# An antibody Fv against a Bacillota VOC family protein

The target, a VOC family protein from Bacillota: MYQTITTNIMVLSVEETIQFYEEKLGFERILTVPEEGEHFVFAIMKKDNVSIMLQEKQSLIEEYKTLETNHIKPMFTLFITVDNVEKLYEELKDNVEIAKELHQTFYGKPEFAIFDNNQNILTISC

The starting Fv, each chain numbered sequentially: VH: QVQLKQSDAELVKPGASVKISCKASGYTFDDSLTHWVKQKPEQGLDWIGYINAEFGFIKYNEKFKDKVTLTADKSSSTASMHLNSLTSEDSAVYFCKRYINNVDYWGQGTTLTVSS VL: DILMTQSHKFMSTSVGDRVSITCKASQDIGNDQAWYQQKPGRSPKVLIYSTSKQATGVPDRFTGSGSGTDFTLTISNVQSEDLTDYFCQQYYGNMYTFGVGTKLELK

Here is the predicted structure of the unmutated complex.
Amino acid sequence: MYQTITTNIMVLSVEETIQFYEEKLGFERILTVPEEGEHFVFAIMKKDNVSIMLQEKQSLIEEYKTLETNHIKPMFTLFITVDNVEKLYEELKDNVEIAKELHQTFYGKPEFAIFDNNQNILTISC
Amino acid sequence: QVQLKQSDAELVKPGASVKISCKASGYTFDDSLTHWVKQKPEQGLDWIGYINAEFGFIKYNEKFKDKVTLTADKSSSTASMHLNSLTSEDSAVYFCKRYINNVDYWGQGTTLTVSS
Amino acid sequence: DILMTQSHKFMSTSVGDRVSITCKASQDIGNDQAWYQQKPGRSPKVLIYSTSKQATGVPDRFTGSGSGTDFTLTISNVQSEDLTDYFCQQYYGNMYTFGVGTKLELK
């Protein structure tokens, strides 16, 4: 039986990405590797019931050589459901880069999208 | 208080396998890493690897990847290190350690003696 | 691998002296460096992390300094219980290495 799935995002700087998710999105770091210091190769971030993993490009390529690249180019988006899309949009709109403005989907739900500091797209809906 | 209690000293024959355990007590949530470190007499410390029980990921020092298998049991708060194909070069004291709330905790060490 | 070199395996001192133990990294590791103390038959104990930050409960006489490739543990007013082994460690990235240690002995 499958239990959970968690994305592991290739990033240029784990420490800078931690700061983005903490300061802009209210995530909390729950684990870093190494556990202390100024340079991290891996982290786990959590907000409410949502977790993501962050791994430094070189560290992830060493683990999976087929991921080697000269340029990180996001090949997927993250879809996040929240209680109040409009409220989160007002909190974020002047503080992060907007990928897609607040709008109604064809099925009648409010939705918008942002970029993180690595140009990953986070779609916020309900 | 946080404590790491390791299994008792082992005396084993070459070619055998052994399991060294490290049980944590004094807290209820275990998303930290358990590290393993080897110390031979008159030599320094060698980092073996780490394991995370909550998310199940493992990192090995390449020097030990064919010698060591790390496991963890979250329900018993126990991390374990399995060493295979023992030789006299594996005779050492083995430590587990954890970094929890900015404090570095070490087990008491487990002495492994491989003797013919 | 990042090598941590402690050039002196043994150092002699007297109670009350000031002693400095040195360590050199084979590449720039910023401040991701620690000092450990180990007494005979005991587990290692961290004294200094992040080059200069004292760990909890460590006496003020232990100070760390340096950055990049050159790191120093300084013990002021050496006490008899300080006459033991000291290990330098790097934790830059996810591959950790230790120096071979420096044993501090009574002159």

All structures and effects on binding described here are computed, not measured.

## The acidic loop and neighbouring strands

The first candidate is L:D32R in CDR-L1 (H: and L: mark the antibody chains; target residues have no prefix). The aspartate hydrogen-bonds to the E38 backbone, close to that residue's like charge. The modelled interface deteriorates. Arginine packs on H39 instead, while H:H35, H:Y99 and L:Y92 all lose contacts, suggesting that its length unsettles the loop's fit.

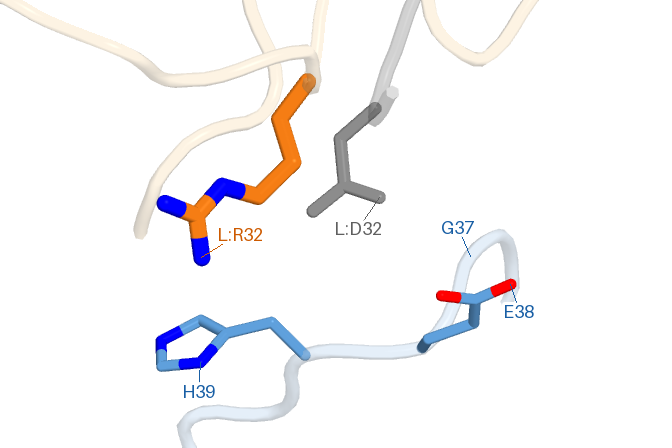
L:D32R beside G37, E38 and H39, with the old side chain gray, the new one orange and the target blue. Throughout, dashed lines are the polar contacts of just the one model drawn; the description keeps to bonds found in a majority of the models.

H:L33R/H:F55V/L:N94H replaces a leucine touching L31 and E35, a phenylalanine against I30, I44 and M53, and an asparagine on V41. The modelled interface deteriorates, and the Fv sits differently: H:R33 pairs with E86, H:V55 meets N84, and L:H94 grazes L102–Q104. Lost hydrophobic packing may explain the move.

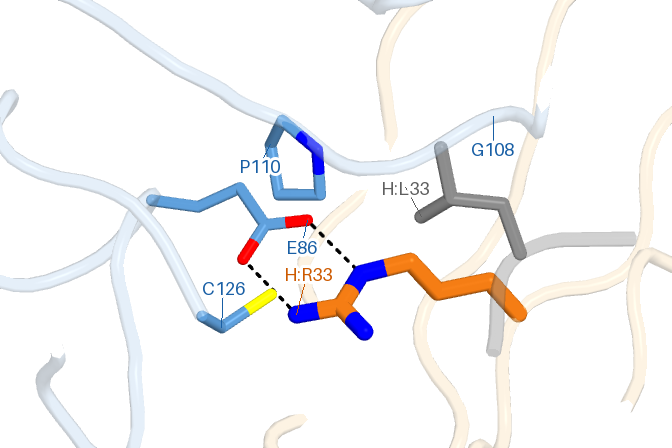
H:L33R near E86, G108, P110 and C126, with the old binder laid onto the new pose.

In CDR-H2, H:F57W enlarges a ring resting on L31, F42 and I44. Here the modelled interface deteriorates. Tryptophan keeps only F42, probably because it is too bulky to settle into this patch.

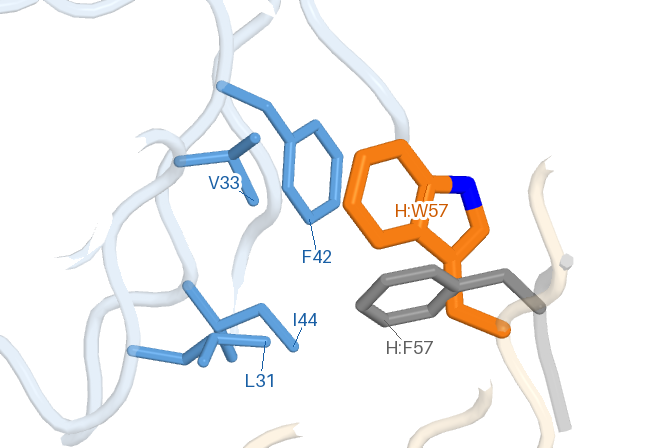
H:F57W with L31, V33, F42 and I44.

L:D32L removes both the hydrogen bond to E38 and the nearby like charge. The modelled interface is essentially unchanged. Leucine packs on H39, and L:Y96 slips off P34; relief of repulsion may offset the losses.

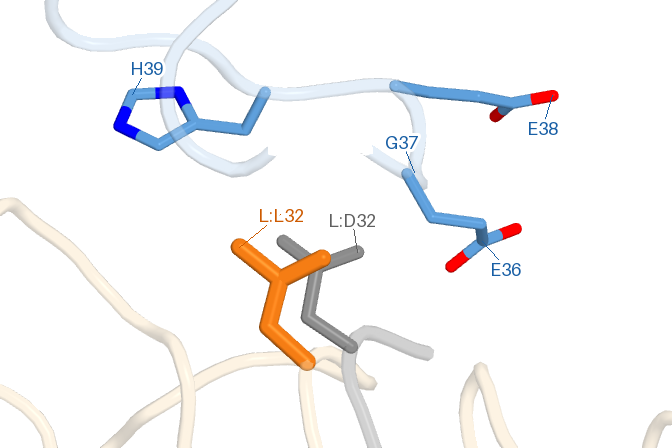
L:D32L alongside E36, G37, E38 and H39.

H:L33Y/H:F57S/L:Y92Q alters the contacts with L31 and E35, with the F42 patch, and with H39, respectively. The modelled interface deteriorates sharply, and no reliable pose emerges. Losing two aromatic rings while crowding position H:33 could be responsible, though the effects cannot be separated.

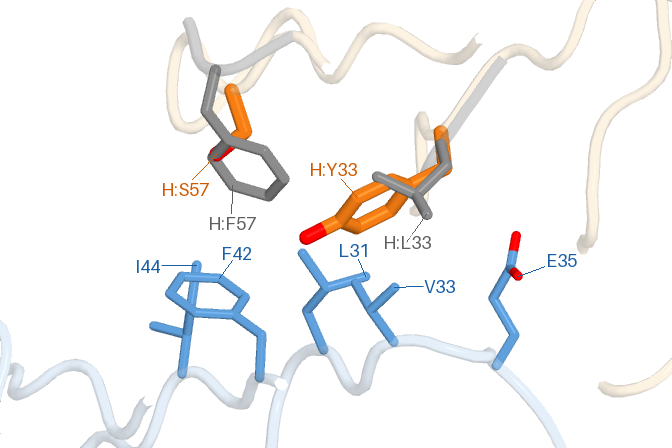
H:L33Y/H:F57S laid onto the earlier pose, near L31, V33, E35, F42 and I44.

In CDR-L3, L:N94D turns the amide lying against V41 into a carboxylate. The modelled interface improves, and this becomes the working design. The similarly sized aspartate still packs on V41, so the contacts do not explain the gain.

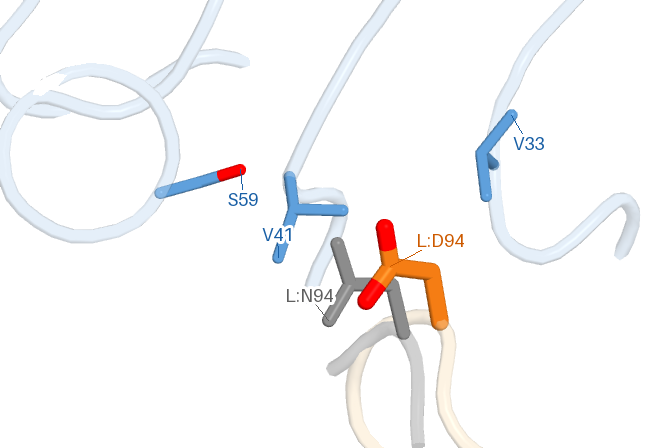
L:N94D with V33, V41 and S59.

## CDR-H1 along the target's strand

H:D31L/H:L33R/H:H35L replaces an aspartate grazing I30 and L31, the leucine on L31 and E35, and a histidine hydrogen-bonded to E35. A large deterioration of the modelled interface follows, and the Fv cannot be placed with confidence. Leucine cannot supply histidine's hydrogen bond, one plausible cause among several.

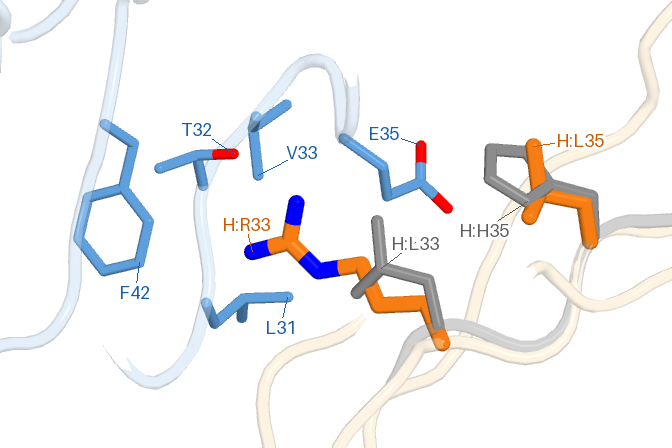
H:L33R/H:H35L laid onto the earlier pose, near L31, T32, V33, E35 and F42.

H:D31R reverses the charge at the edge of I30 and L31. The modelled interface holds steady. Arginine ends up near the similarly charged K46 and finds no acidic partner, so it seems to add little here.

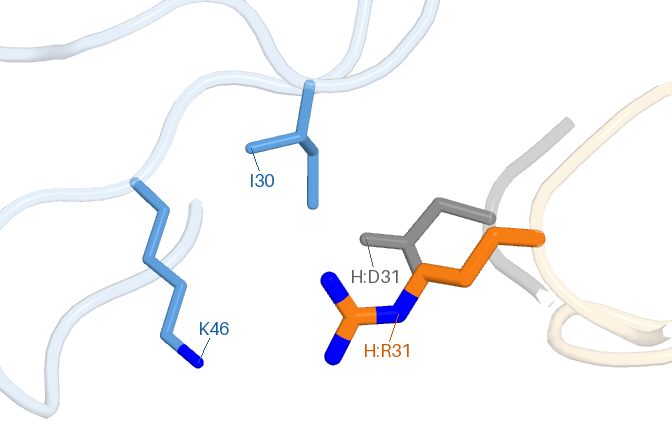
H:D31R near I30 and K46.

Next door, H:S32T adds a methyl group to a serine that just brushes L31. There is no appreciable change in the modelled interface. Threonine makes no lasting target contact, as expected of a peripheral position.

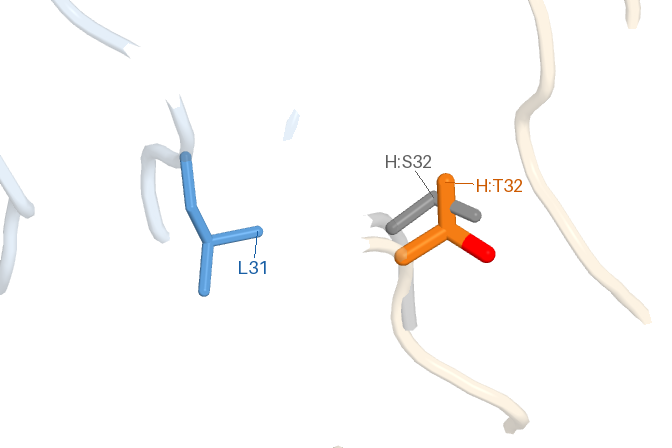
H:S32T beside L31.

## The CDRs around P34–E36 and the hydrophobic patch

H:Y99K/L:G93L/L:Y96D changes a tyrosine that packs on E35 and E36 and hydrogen-bonds to the latter, a glycine skimming P34, H39 and V41, and a tyrosine on P34. The modelled interface deteriorates. Lysine keeps its packing and forms a salt bridge with E36, and leucine reaches V41, but L:D96 leaves P34. The lost ring may outweigh the new contacts.

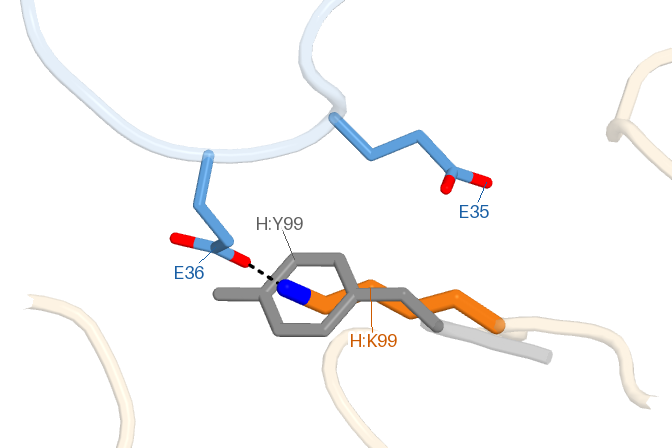
H:Y99K with E35 and E36.

H:N52L/L:G93A/L:Y96I replaces an asparagine at the fringe of L31, along with the same glycine and the tyrosine on P34. Again the modelled interface deteriorates. H:L52 packs on L31 and alanine makes only glancing contacts, while isoleucine fails to hold P34. Hydrophobicity alone may not suffice at L:96.

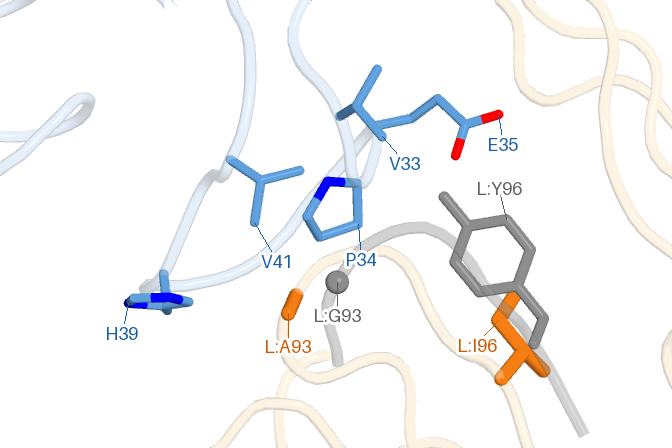
L:G93A/L:Y96I near V33, P34, E35, H39 and V41.

H:D31R/H:F57L/H:D104H combines replacements of the aspartate skirting I30 and L31, the phenylalanine now on L31 and F42, and a CDR-H3 aspartate without a steady partner. The modelled interface improves, and all three join the working design. H:R31 pairs with E28 and packs on I30, leucine retains L31 and F42, and H:H104 hydrogen-bonds to E36.

Backbone hydrogen bonds also appear from H:L33 to E35 and L:Y92 to H39. H:F55 trades M53 for L31, H:H35 loses its packing on E35, and H:Y99 loses its hydrogen bond. Shedding negative charge near an acidic surface plausibly helps, but H:D31R alone was neutral, and no single replacement can take the credit.

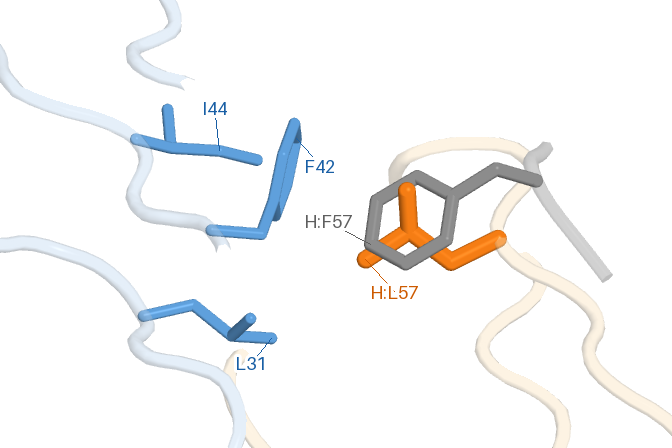
H:F57L against L31, F42 and I44.

L:Y96F removes the hydroxyl from the ring on P34. The modelled interface stays level, so tyrosine remains. Phenylalanine packs on the proline too, implying that the hydroxyl is dispensable.

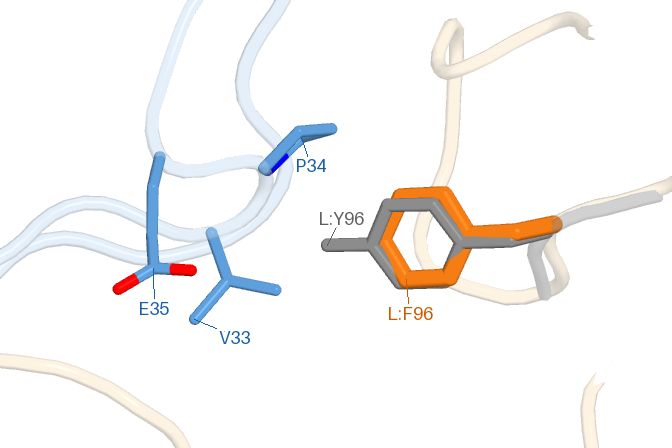
L:Y96F with V33, P34 and E35.

L:Y96H puts a smaller, more polar ring in place of that tyrosine on P34. The modelled interface deteriorates markedly. Histidine hardly reaches the proline, and the L:Y92 backbone hydrogen bond to H39 disappears. A broad, nonpolar ring face seems to help seat CDR-L3.

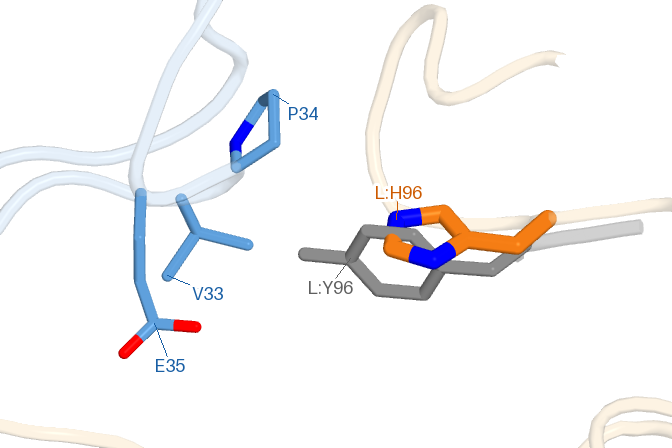
L:Y96H with V33, P34 and E35.

H:S32T returns in the current working design, where the serine lightly touches E35. The modelled interface is about the same. Threonine's contact is equally faint, and the H:R31 salt bridge to E28 is lost, suggesting that this pair is not essential.

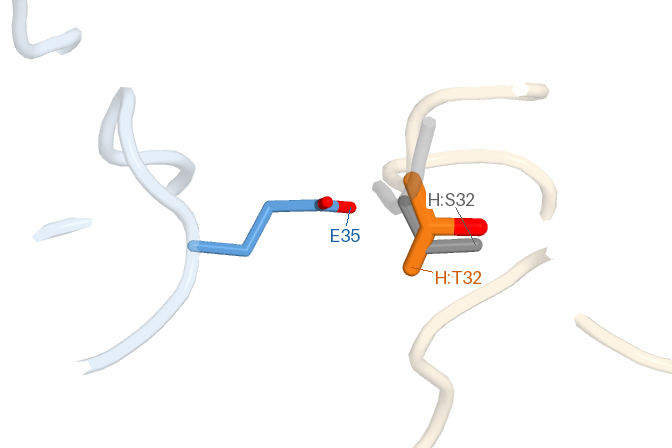
H:S32T beside E35.

H:L57I/L:Y92V/L:Y96E changes the leucine on L31 and F42, the tyrosine that packs and backbone-bonds to H39, and the tyrosine on P34. The modelled interface deteriorates severely. Isoleucine preserves its packing, but valine and glutamate have no steady partners. Although L:Y49 picks up E36, L:D32 releases G37 and E38, and H:F55 leaves L31. The light-chain replacements are the likelier cause.

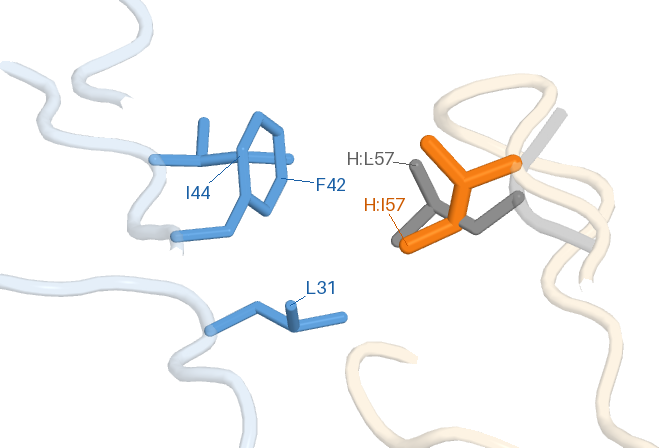
H:L57I against L31, F42 and I44.

H:Y50I/L:Y91R/L:G93F replaces tyrosines on V33 and on E36 and G37, plus the glycine near P34 and V41. The modelled interface deteriorates. Arginine forms a salt bridge with E36, phenylalanine reaches Q58, S59 and E62, and H:K59 pairs with E63. However, isoleucine scarcely meets V33, and H:F55 and H:L57 both lose L31. The new outlying contacts apparently fail to repay the weakened central packing.

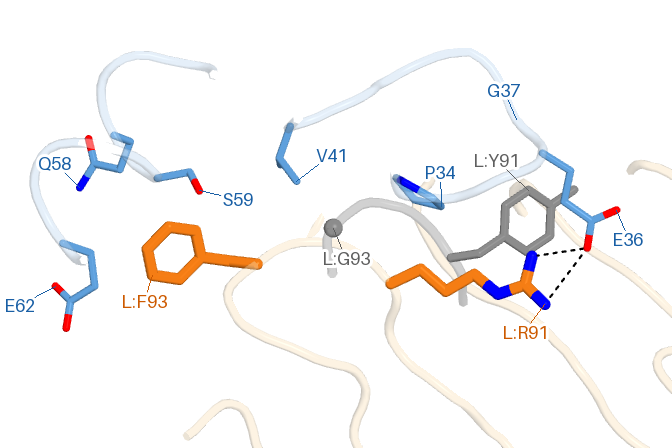
L:Y91R/L:G93F near P34, E36, G37, V41, Q58, S59 and E62.

## What this target wants from a binder

The best design carries H:D31R/H:F57L/H:D104H/L:N94D, and its confidently modelled interface is greatly improved over the start.

Its sequence: VH: QVQLKQSDAELVKPGASVKISCKASGYTFDRSLTHWVKQKPEQGLDWIGYINAEFGLIKYNEKFKDKVTLTADKSSSTASMHLNSLTSEDSAVYFCKRYINNVHYWGQGTTLTVSS VL: DILMTQSHKFMSTSVGDRVSITCKASQDIGNDQAWYQQKPGRSPKVLIYSTSKQATGVPDRFTGSGSGTDFTLTISNVQSEDLTDYFCQQYYGDMYTFGVGTKLELK

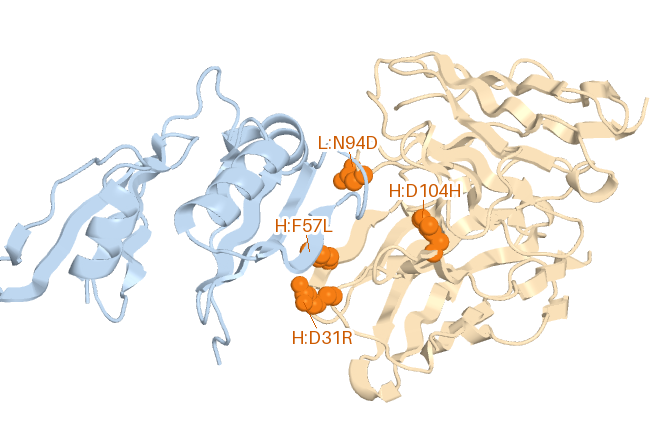
The whole final complex, with the target pale blue, the binder pale orange and side chains that differ from the start as orange spheres.

The predictions favor hydrophobic cover for the strands: H:F55 on I30, L31 and I44, H:Y50 on V33, and a moderately sized residue such as H:L57 on L31 and F42. The best-supported requirement is tyrosine or phenylalanine at L:96, facing P34.

Along the acidic loop, they favor keeping H:L33 and H:H35 at E35, with tyrosines at H:99, L:91 and L:92 packing along E35–H39. H:H104 suits E36 and H:R31 suits E28, although their benefit appears only in combination with H:L57. Aspartate is preferred to asparagine at L:94, while L:32 tolerates aspartate or leucine and H:32 serine or threonine.

The models argue against tryptophan at H:57, arginine at L:32 and histidine at L:96. They also discourage trading aromatic packing for charge: despite the loop's acidity, both candidates that swap a tyrosine for a salt bridge to E36, alongside other replacements, give a poorer modelled interface.